Shaping a nanobody against a DUF4783 domain-containing protein

The starting design is a 114-residue nanobody set against a DUF4783 domain-containing protein from Bacteroidales, lying mostly across the target's strands. All structures and binding effects here come from computation, not measurement.

Target sequence: MKCTLKPENMKSKIMAVTWMFLLLATVAYSQDVVQETSNAFRTGDTAKLVQVMSDKVQIILNGQQQQLAKDAAGKKLSDFFSRNKPASFSVIHQSQKGTSGYMIGQLKTQSGDFRVHCLIASNANKNKITQIRIEKL

Starting nanobody: QVQLVESGGGLVQVGGSLRLSCVVSGSSYGFLFQGWYRQAPGKRREMVADILDDGDTFYAGSVKGRFTISRDNAKKTSYLQMNNVKPEDTGVYYCRLDNKGSYWGQGTQVTVSS

Modelled complex:
């Protein structure tokens, strides 16, 4: 008598569960980048901003654009925060389409208000900031 | 590769109107910020207007109510309608495109005369 053991759907269920965990991790990381970036702007925490930056990042301040390594970008933002101490930060727009996204926030500081634009790109299933543009309101 | 070409600059009288155009080529047009900046002699380049992929707009306070940014995705073109121009609107106007990278046009001169 031939007992045919049907392959359990374990491989399919494991792949589906793994796929769901990868999806949940991707969504959570995307929300974490926006939240972490928002918290960093709220407190002027440049070390946190550097952690969410790509290795090279564009910084646009006062209409001047520089392509910088993330540590150098952190120093430029530290100088900005020393002159513009944050009081609050709120996200007013955000979007994610495939491997590209952005967030836009209003940064209120003791020296005036700014609009902050951040471009976000996926790299190896991690979202990183690739551009920070700060415009005086 | 992405290229931006501005046009429509020139001489305009105070209180007059002018429309600038920026044609984008070599891009898979999609999730983009488009904008206009300007630079007067001896001054830093400043933002004039931005338009988002959802159509929302942002303006510098000095041009709000007088300038309108728009985009025509079919023509891969952005427009800056400049109405009621003032002498302080004189400068070189640059279009800007943000995608995975940032791109600038070469600029178009606008001169407001009395």
């Amino acid at each position: 008598m031939k007992c045919t053991l049907k392959p359990e759907n374990m491989k399919s269920k494991i792949m589906a569960v793994t796929w769901m965990f990868l999806l949940l991790a991707t969504v959570a990381y995307s929300q974490d980048v926006v939240q972490e970036t928002s918290n960093a702007f709220r407190t002027g925490d440049t070390a946190k901003l550097v952690q969410v930056m790509s290795d090279k990042v564009q910084i646009i301040l006062n209409g001047q654009q520089q392509q910088l390594a993330k540590d150098a970008a952190g120093k430029k933002l530290s100088d900005f925060f020393s002159r513009n101490k944050p009081a609050s930060f709120s996200v007013i727009h955000q979007s994610q389409k495939g491997t590209s996204g952005y967030m836009i926030g209003q940064l209120k500081t003791q020296s005036g208000d700014f609009r902050v634009h951040c471009l976000i790109a996926s790299n190896a299933n991690k979202n990183k900031i690739t551009q920070i543009r700060i415009e005086k309101l | 590769q992405v290229q931006l070409v501005e046009s429509g600059g020139g001489l305009v009288q105070v209180g007059g109107s002018l429309r600038l155009s920026c044609v984008v080529s070599g891009s898979s047009y999609g999730f983009l910020f488009q904008g206009w900046y300007r630079q007067a002699p001896g001054k830093r380049r400043e933002m004039v207007a931005d338009i988002l992929d959802d159509g929302d707009t942002f303006y510098a306070g000095s041009v709000k109510g007088r300038f309108t940014i728009s985009r025509d995705n079919a023509k891969k073109t952005s427009y800056l309608q400049m109405n009621n121009v003032k002498p302080e609107d004189t400068g070189v106007y640059y279009c800007r495109l943000d995608n995975k990278g940032s791109y600038w046009g070469q600029g178009t001169q606008v001169t407001v005369s009395s």

Residues are numbered sequentially along each chain, not by an antibody scheme. In CDR1, binder F33 rests against target Y102, I104 and L119. In CDR2, binder L52, D56 and F58 gather around target H93, while binder D50 forms salt bridges with target R115 and R133, and binder D53 with target K97. CDR3 hydrogen-bonds to target Q58, Q65 and Q131, and the framework reaches target N62, Q65, R133 and E135.

What does F33M do in CDR1? Predicted affinity rises. The phenylalanine lies against target Y102, I104 and L119, whereas methionine keeps only Y102, and binder D53 gains a hydrogen bond to target S95. A flexible side chain may let the neighboring loop settle better, though that is an inference. F33M is carried forward.

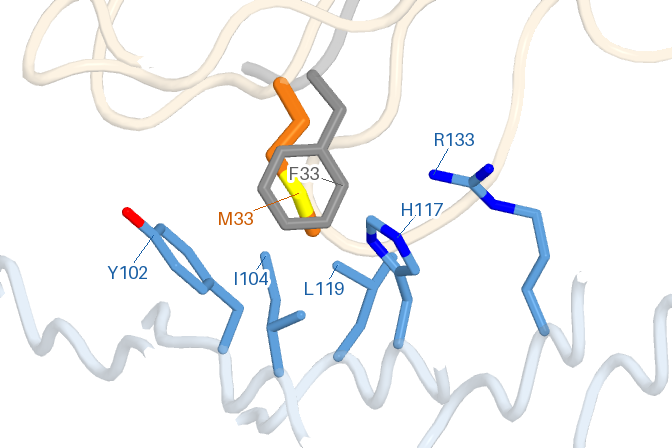
F33M near target Y102, I104, H117, L119 and R133, with the old side chain gray, the new one orange and target residues blue. Each close-up shows one of several predicted models, with close polar atoms joined by dashes; the discussion ignores those that don't recur across predictions.

How does the design respond to F58R in CDR2? The modelled interaction gets much weaker. Binder F58 sits among target I92, I104, R115 and H117, and with arginine there the nanobody has no reliable placement. Trading a nonpolar ring for a positive charge beside target R115 is a plausible cause.

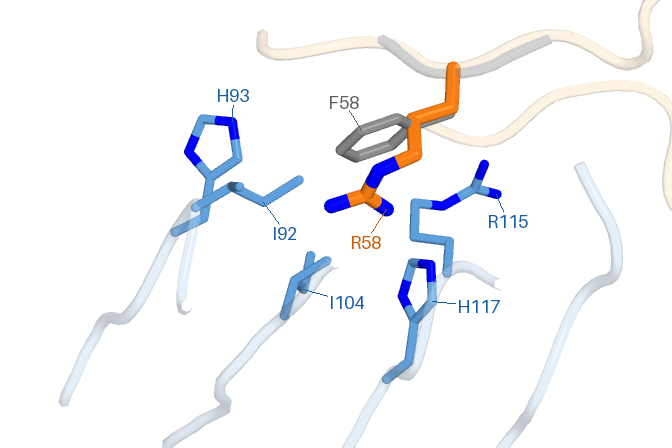
F58R laid onto the earlier design's pose, beside target I92, H93, I104, R115 and H117.

What about D56Q, also in CDR2? Predicted affinity stays about level. Glutamine lies against target H93 and hydrogen-bonds to it just as aspartate does, so the negative charge seems dispensable here. The best design so far keeps D56.

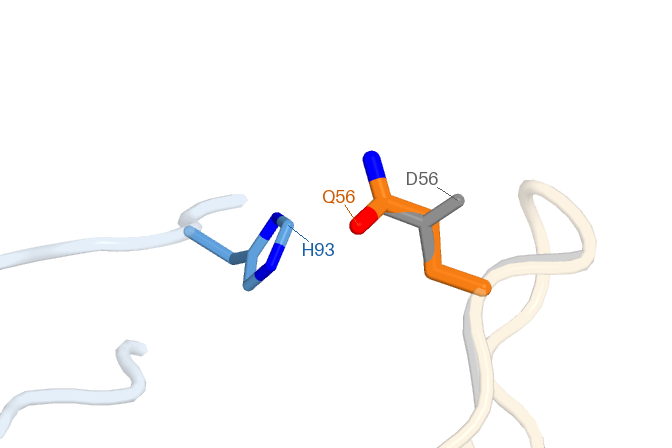
D56Q next to target H93.

What follows from D53N in the same loop? This substitution is expected to reduce affinity sharply. Binder D53 forms a salt bridge with target K97 and hydrogen bonds with S95 and Y102, but asparagine only grazes K97 and Y102. Binder D50 also loses its salt bridge to target R115. Since asparagine is nearly the same shape as aspartate, the missing charge is the likely cause.

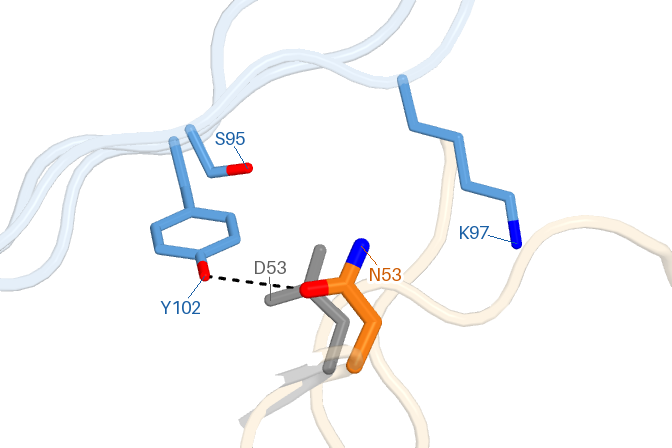
D53N with target S95, K97 and Y102.

And D53Y? Predicted affinity falls. Tyrosine offers one hydrogen bond to target K97 in place of the salt bridge and the bonds to target S95 and Y102. That link may soften the loss, but it apparently cannot replace a charge pair. Binder D53 stays.

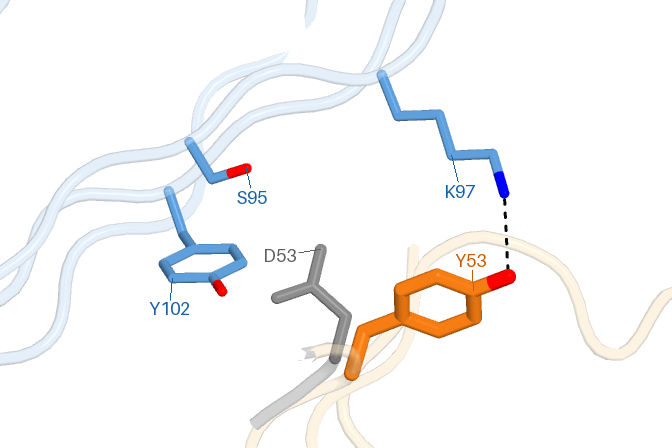
D53Y with target S95, K97 and Y102.

What happens when G30L in CDR1 is combined with D56V in CDR2? The modelled interaction gets stronger. Neither glycine nor leucine at binder position 30 holds a steady target contact in this comparison, and valine gives up the hydrogen bond to target H93, only brushing that residue. Elsewhere, binder K100 comes to rest against target T99, and binder D53 loses its bond to target S95. These contacts do not clearly explain the gain, and neither substitution can be credited alone. Both are carried forward.

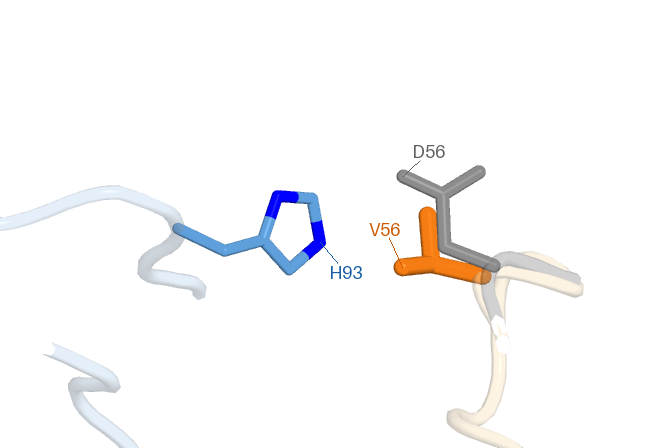
D56V next to target H93.

How does D53T fare? Predicted affinity drops steeply. The salt bridge to target K97 and the hydrogen bond to Y102 give way to a faint touch on Y102. Over in CDR3, binder K100 loses its contacts with target T99 and A121. Threonine is short and neutral, and losing the charge pair may loosen more than one loop.

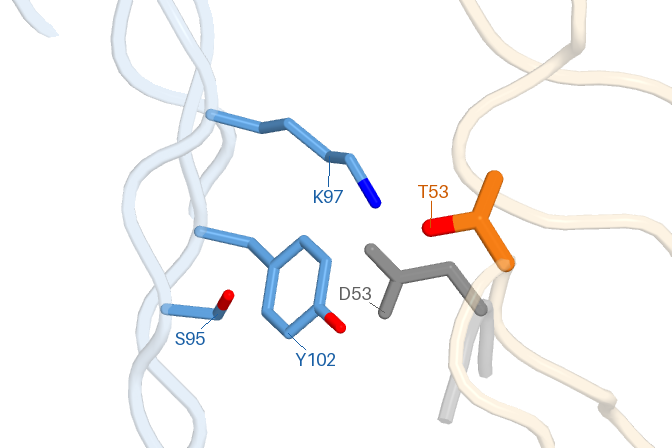
D53T with target S95, K97 and Y102.

What does N99G bring to CDR3? The design is about equal by the computed score. Binder N99 hydrogen-bonds to target S100, which glycine scarcely reaches. Binder Y37 and K100 lose hydrogen bonds to target E135 and T99, respectively, while binder R96 gains one to target Q58 and no longer sits close to the like-charged target R133. The gains and losses may cancel, and N99 is retained.

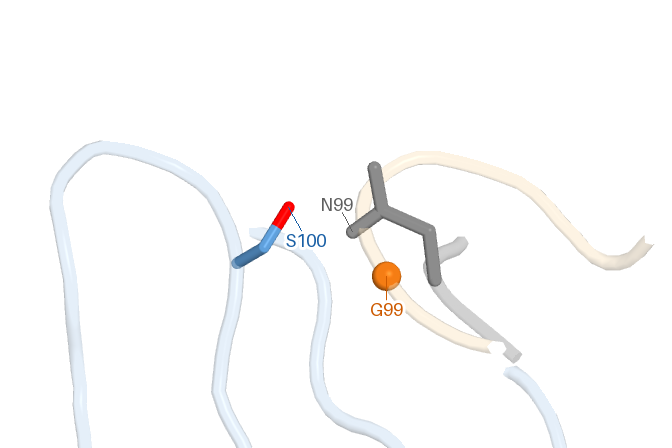
N99G next to target S100.

What is the effect of Y29F in CDR1? It is expected to enhance affinity. The substitution removes a hydroxyl group, and neither ring has a lasting contact with the target. Binder D53 regains its hydrogen bond to target S95, so an indirect effect on loop shape is possible, but no direct contact explains the result. Y29F joins the best design so far.

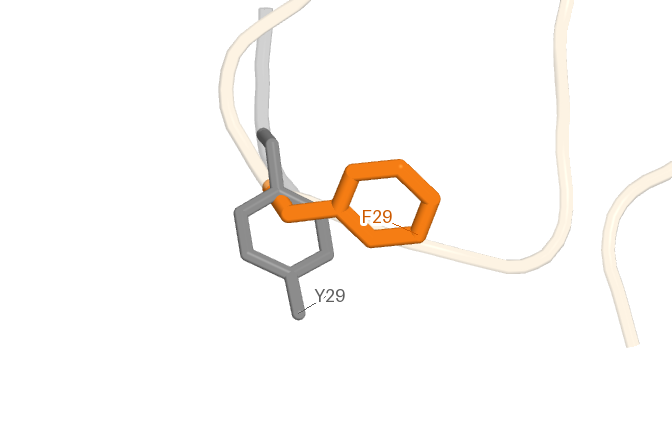
Y29F, with no target residue close enough to be drawn.

Where does F58Q lead? Predicted affinity falls a long way. Binder F58 now touches target I92, H93, I104, R115 and H117, and the glutamine design finds no dependable pose. Glutamine is neutral, so charge repulsion cannot be the whole story at this position; losing the broad nonpolar ring fits both this result and the arginine one.

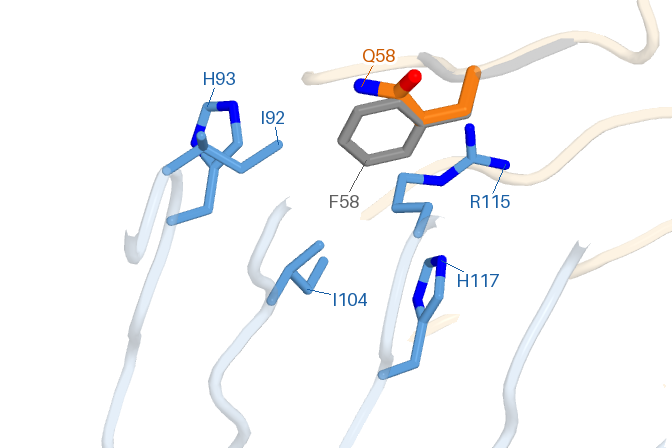
F58Q laid onto the earlier design's pose, beside target I92, H93, I104, R115 and H117.

What comes of L32S in CDR1? The modelled interaction becomes far weaker. Binder L32 nestles against target K97, S100, G101 and Y102, while serine keeps no steady contact. Binder F31 picks up target K97 and S100, but binder L30 loses target K97 and binder D53 loses its bond to target S95. Leucine's nonpolar bulk probably fills this corner and supports its neighbors.

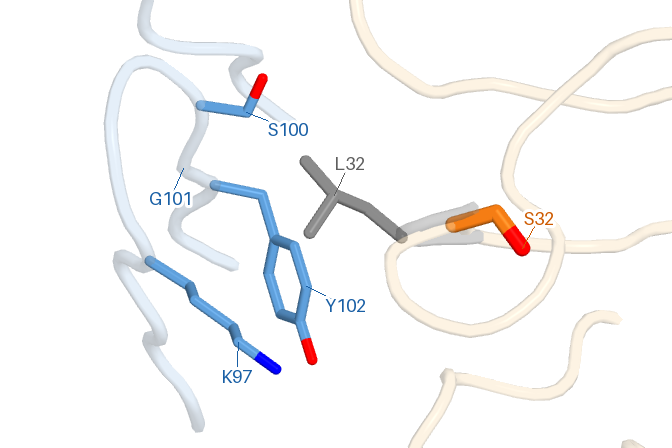
L32S with target K97, S100, G101 and Y102.

How does S102L play out in CDR3? The design is far inferior by the computed score. Binder S102 hydrogen-bonds to target Q131, whereas leucine leans on target Q58 and Q65. Binder D98 gains a salt bridge to target R133, but binder K100 loses target A121 and T130, and binder D53 loses target S95. A bulky nonpolar group among these glutamines may push CDR3 out of place.

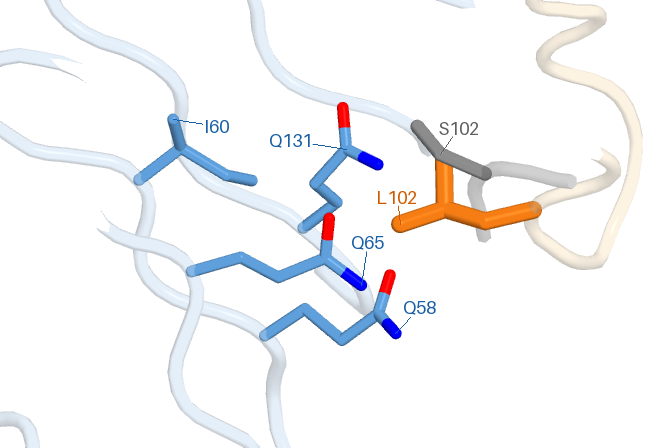
S102L with target Q58, I60, Q65 and Q131.

What does F58S yield? A large fall in predicted affinity. The ring's contacts with target I92, H93, I104, R115 and H117 cannot be compared with new ones, because the serine design has no convincing docked position. A small polar side chain presumably leaves this patch uncovered.

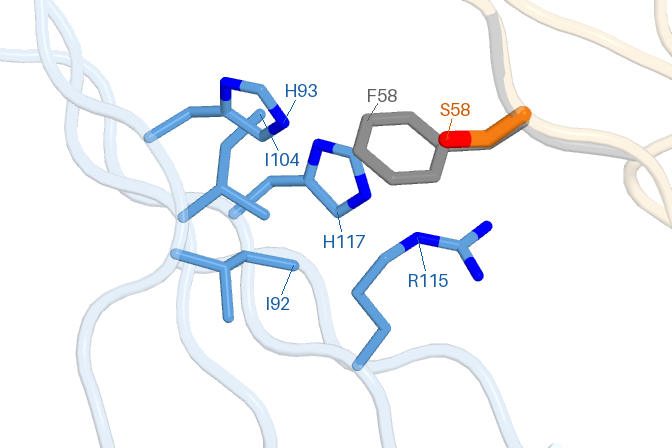
F58S laid onto the earlier design's pose, beside target I92, H93, I104, R115 and H117.

What changes with K100G in CDR3? Affinity is expected to be greatly reduced. Binder K100 lies along target T99, S100 and A121, hydrogen-bonds to T99 and makes a backbone hydrogen bond with T130. Glycine holds none of these, and binder N99 loses its bond to target S100. New bonds from binder R96 and S102 to target Q65 and Q58 do not compensate. With no salt bridge involved, lysine's value may lie in its reach and in steadying the loop.

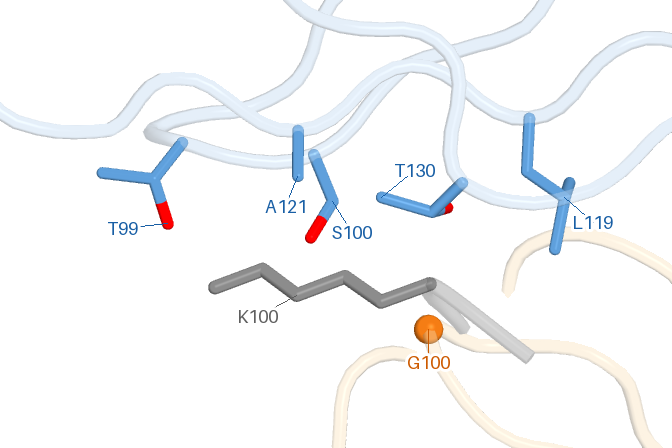
K100G with target T99, S100, L119, A121 and T130.

How do F58G and N99S act together? The modelled interaction weakens greatly. Binder F58 covers the patch around target I92 and I104, and binder N99 bonds to target S100; with both replaced, no trustworthy pose emerges. The other results at these positions make the missing ring the likelier cause, but this design cannot separate the two.

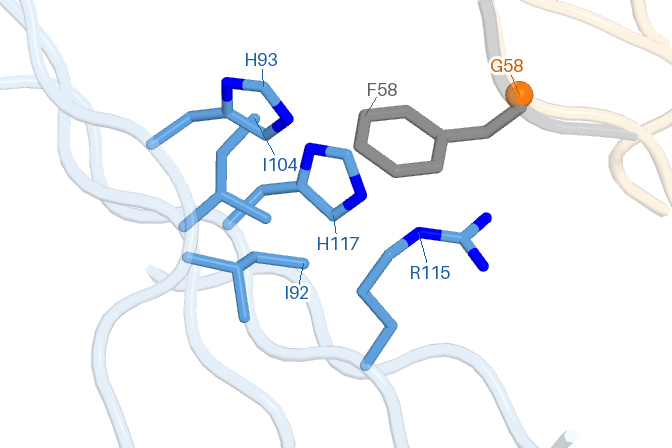
F58G laid onto the earlier design's pose, beside target I92, H93, I104, R115 and H117.

And L52R with V56A, both in CDR2? Predicted affinity is much lower. Binder L52 fits against target H93, Y102 and I104, and binder V56 against H93, but the new design cannot be placed with confidence. Arginine may suit that partly nonpolar surface poorly, and alanine offers less cover. Their separate shares are unknown.

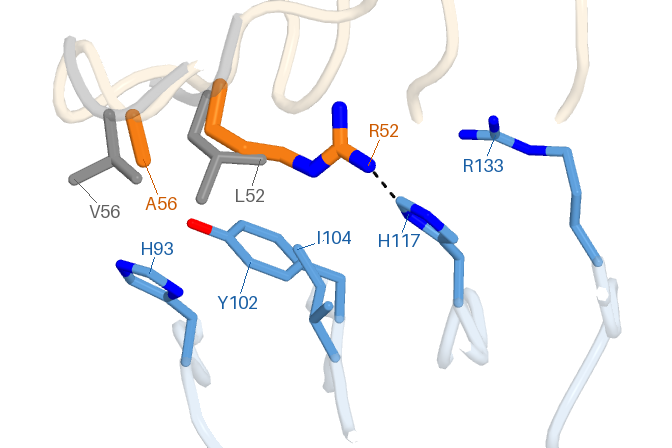
L52R and V56A with target H93, Y102, I104, H117 and R133.

What difference does F58Y make? Predicted affinity falls. Tyrosine stays against target I92 and R115 and hydrogen-bonds to H93, but loses phenylalanine's contacts with target I104 and H117. The loss is milder than with the nonaromatic replacements, suggesting that the ring matters and that the added hydroxyl shifts its fit.

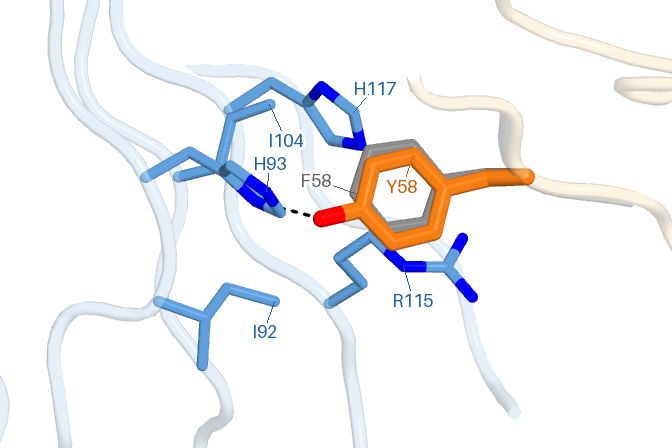
F58Y with target I92, H93, I104, R115 and H117.

What results from D53Q? The modelled interaction is much weaker. The salt bridge to target K97 and the bonds to S95 and Y102 shrink to a glancing contact with K97. Binder L32 loses target K97 and binder L52 loses target H93 and I104, despite new contacts from binder M33 and R96. Like the other neutral replacements, glutamine seems unable to stand in for aspartate's charge.

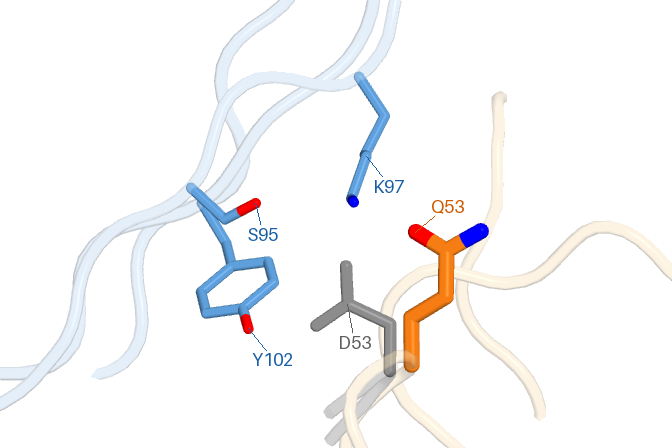
D53Q with target S95, K97 and Y102.

The best design overall carries Y29F, G30L, F33M and D56V. Its predicted affinity is far above that of the starting design, and its interface is modelled with confidence. In that model, binder L30 touches target K97 and binder V56 rests on target H93.

Final nanobody: QVQLVESGGGLVQVGGSLRLSCVVSGSSFLFLMQGWYRQAPGKRREMVADILDDGVTFYAGSVKGRFTISRDNAKKTSYLQMNNVKPEDTGVYYCRLDNKGSYWGQGTQVTVSS

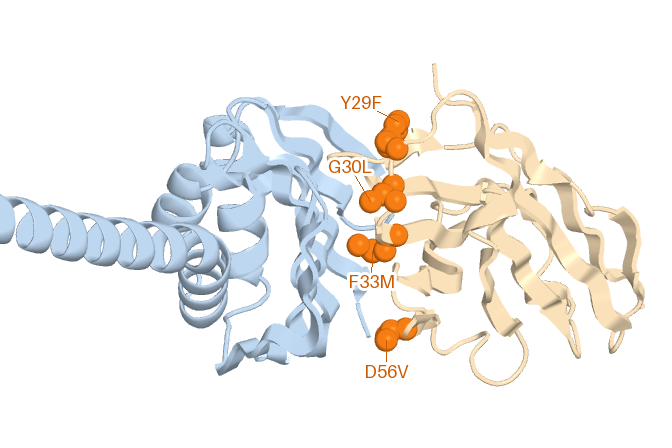
The final complex, with the target pale blue, the binder pale orange and the side chains that differ from the start as orange spheres.

So what does this target want from a binder? The predictions favor phenylalanine at binder position 58, covering target I92, H93, I104, R115 and H117, and aspartate at binder position 53, pairing with target K97 and bonding to S95 and Y102. They also favor leucine at binder position 32 against the target's K97 to Y102 stretch, a long lysine at binder position 100 beside target T99 and A121, and a small polar serine at binder position 102 for target Q131. Leucine at binder position 52 looks worth keeping, though it is changed only as part of a pair.

There is more freedom at binder positions 56 and 99, and the models prefer methionine at 33, phenylalanine at 29, and L30 together with V56. They argue against neutralizing binder D53, replacing F58 even with tyrosine, cutting L32 or K100 down to a small residue, or putting nonpolar bulk in place of S102.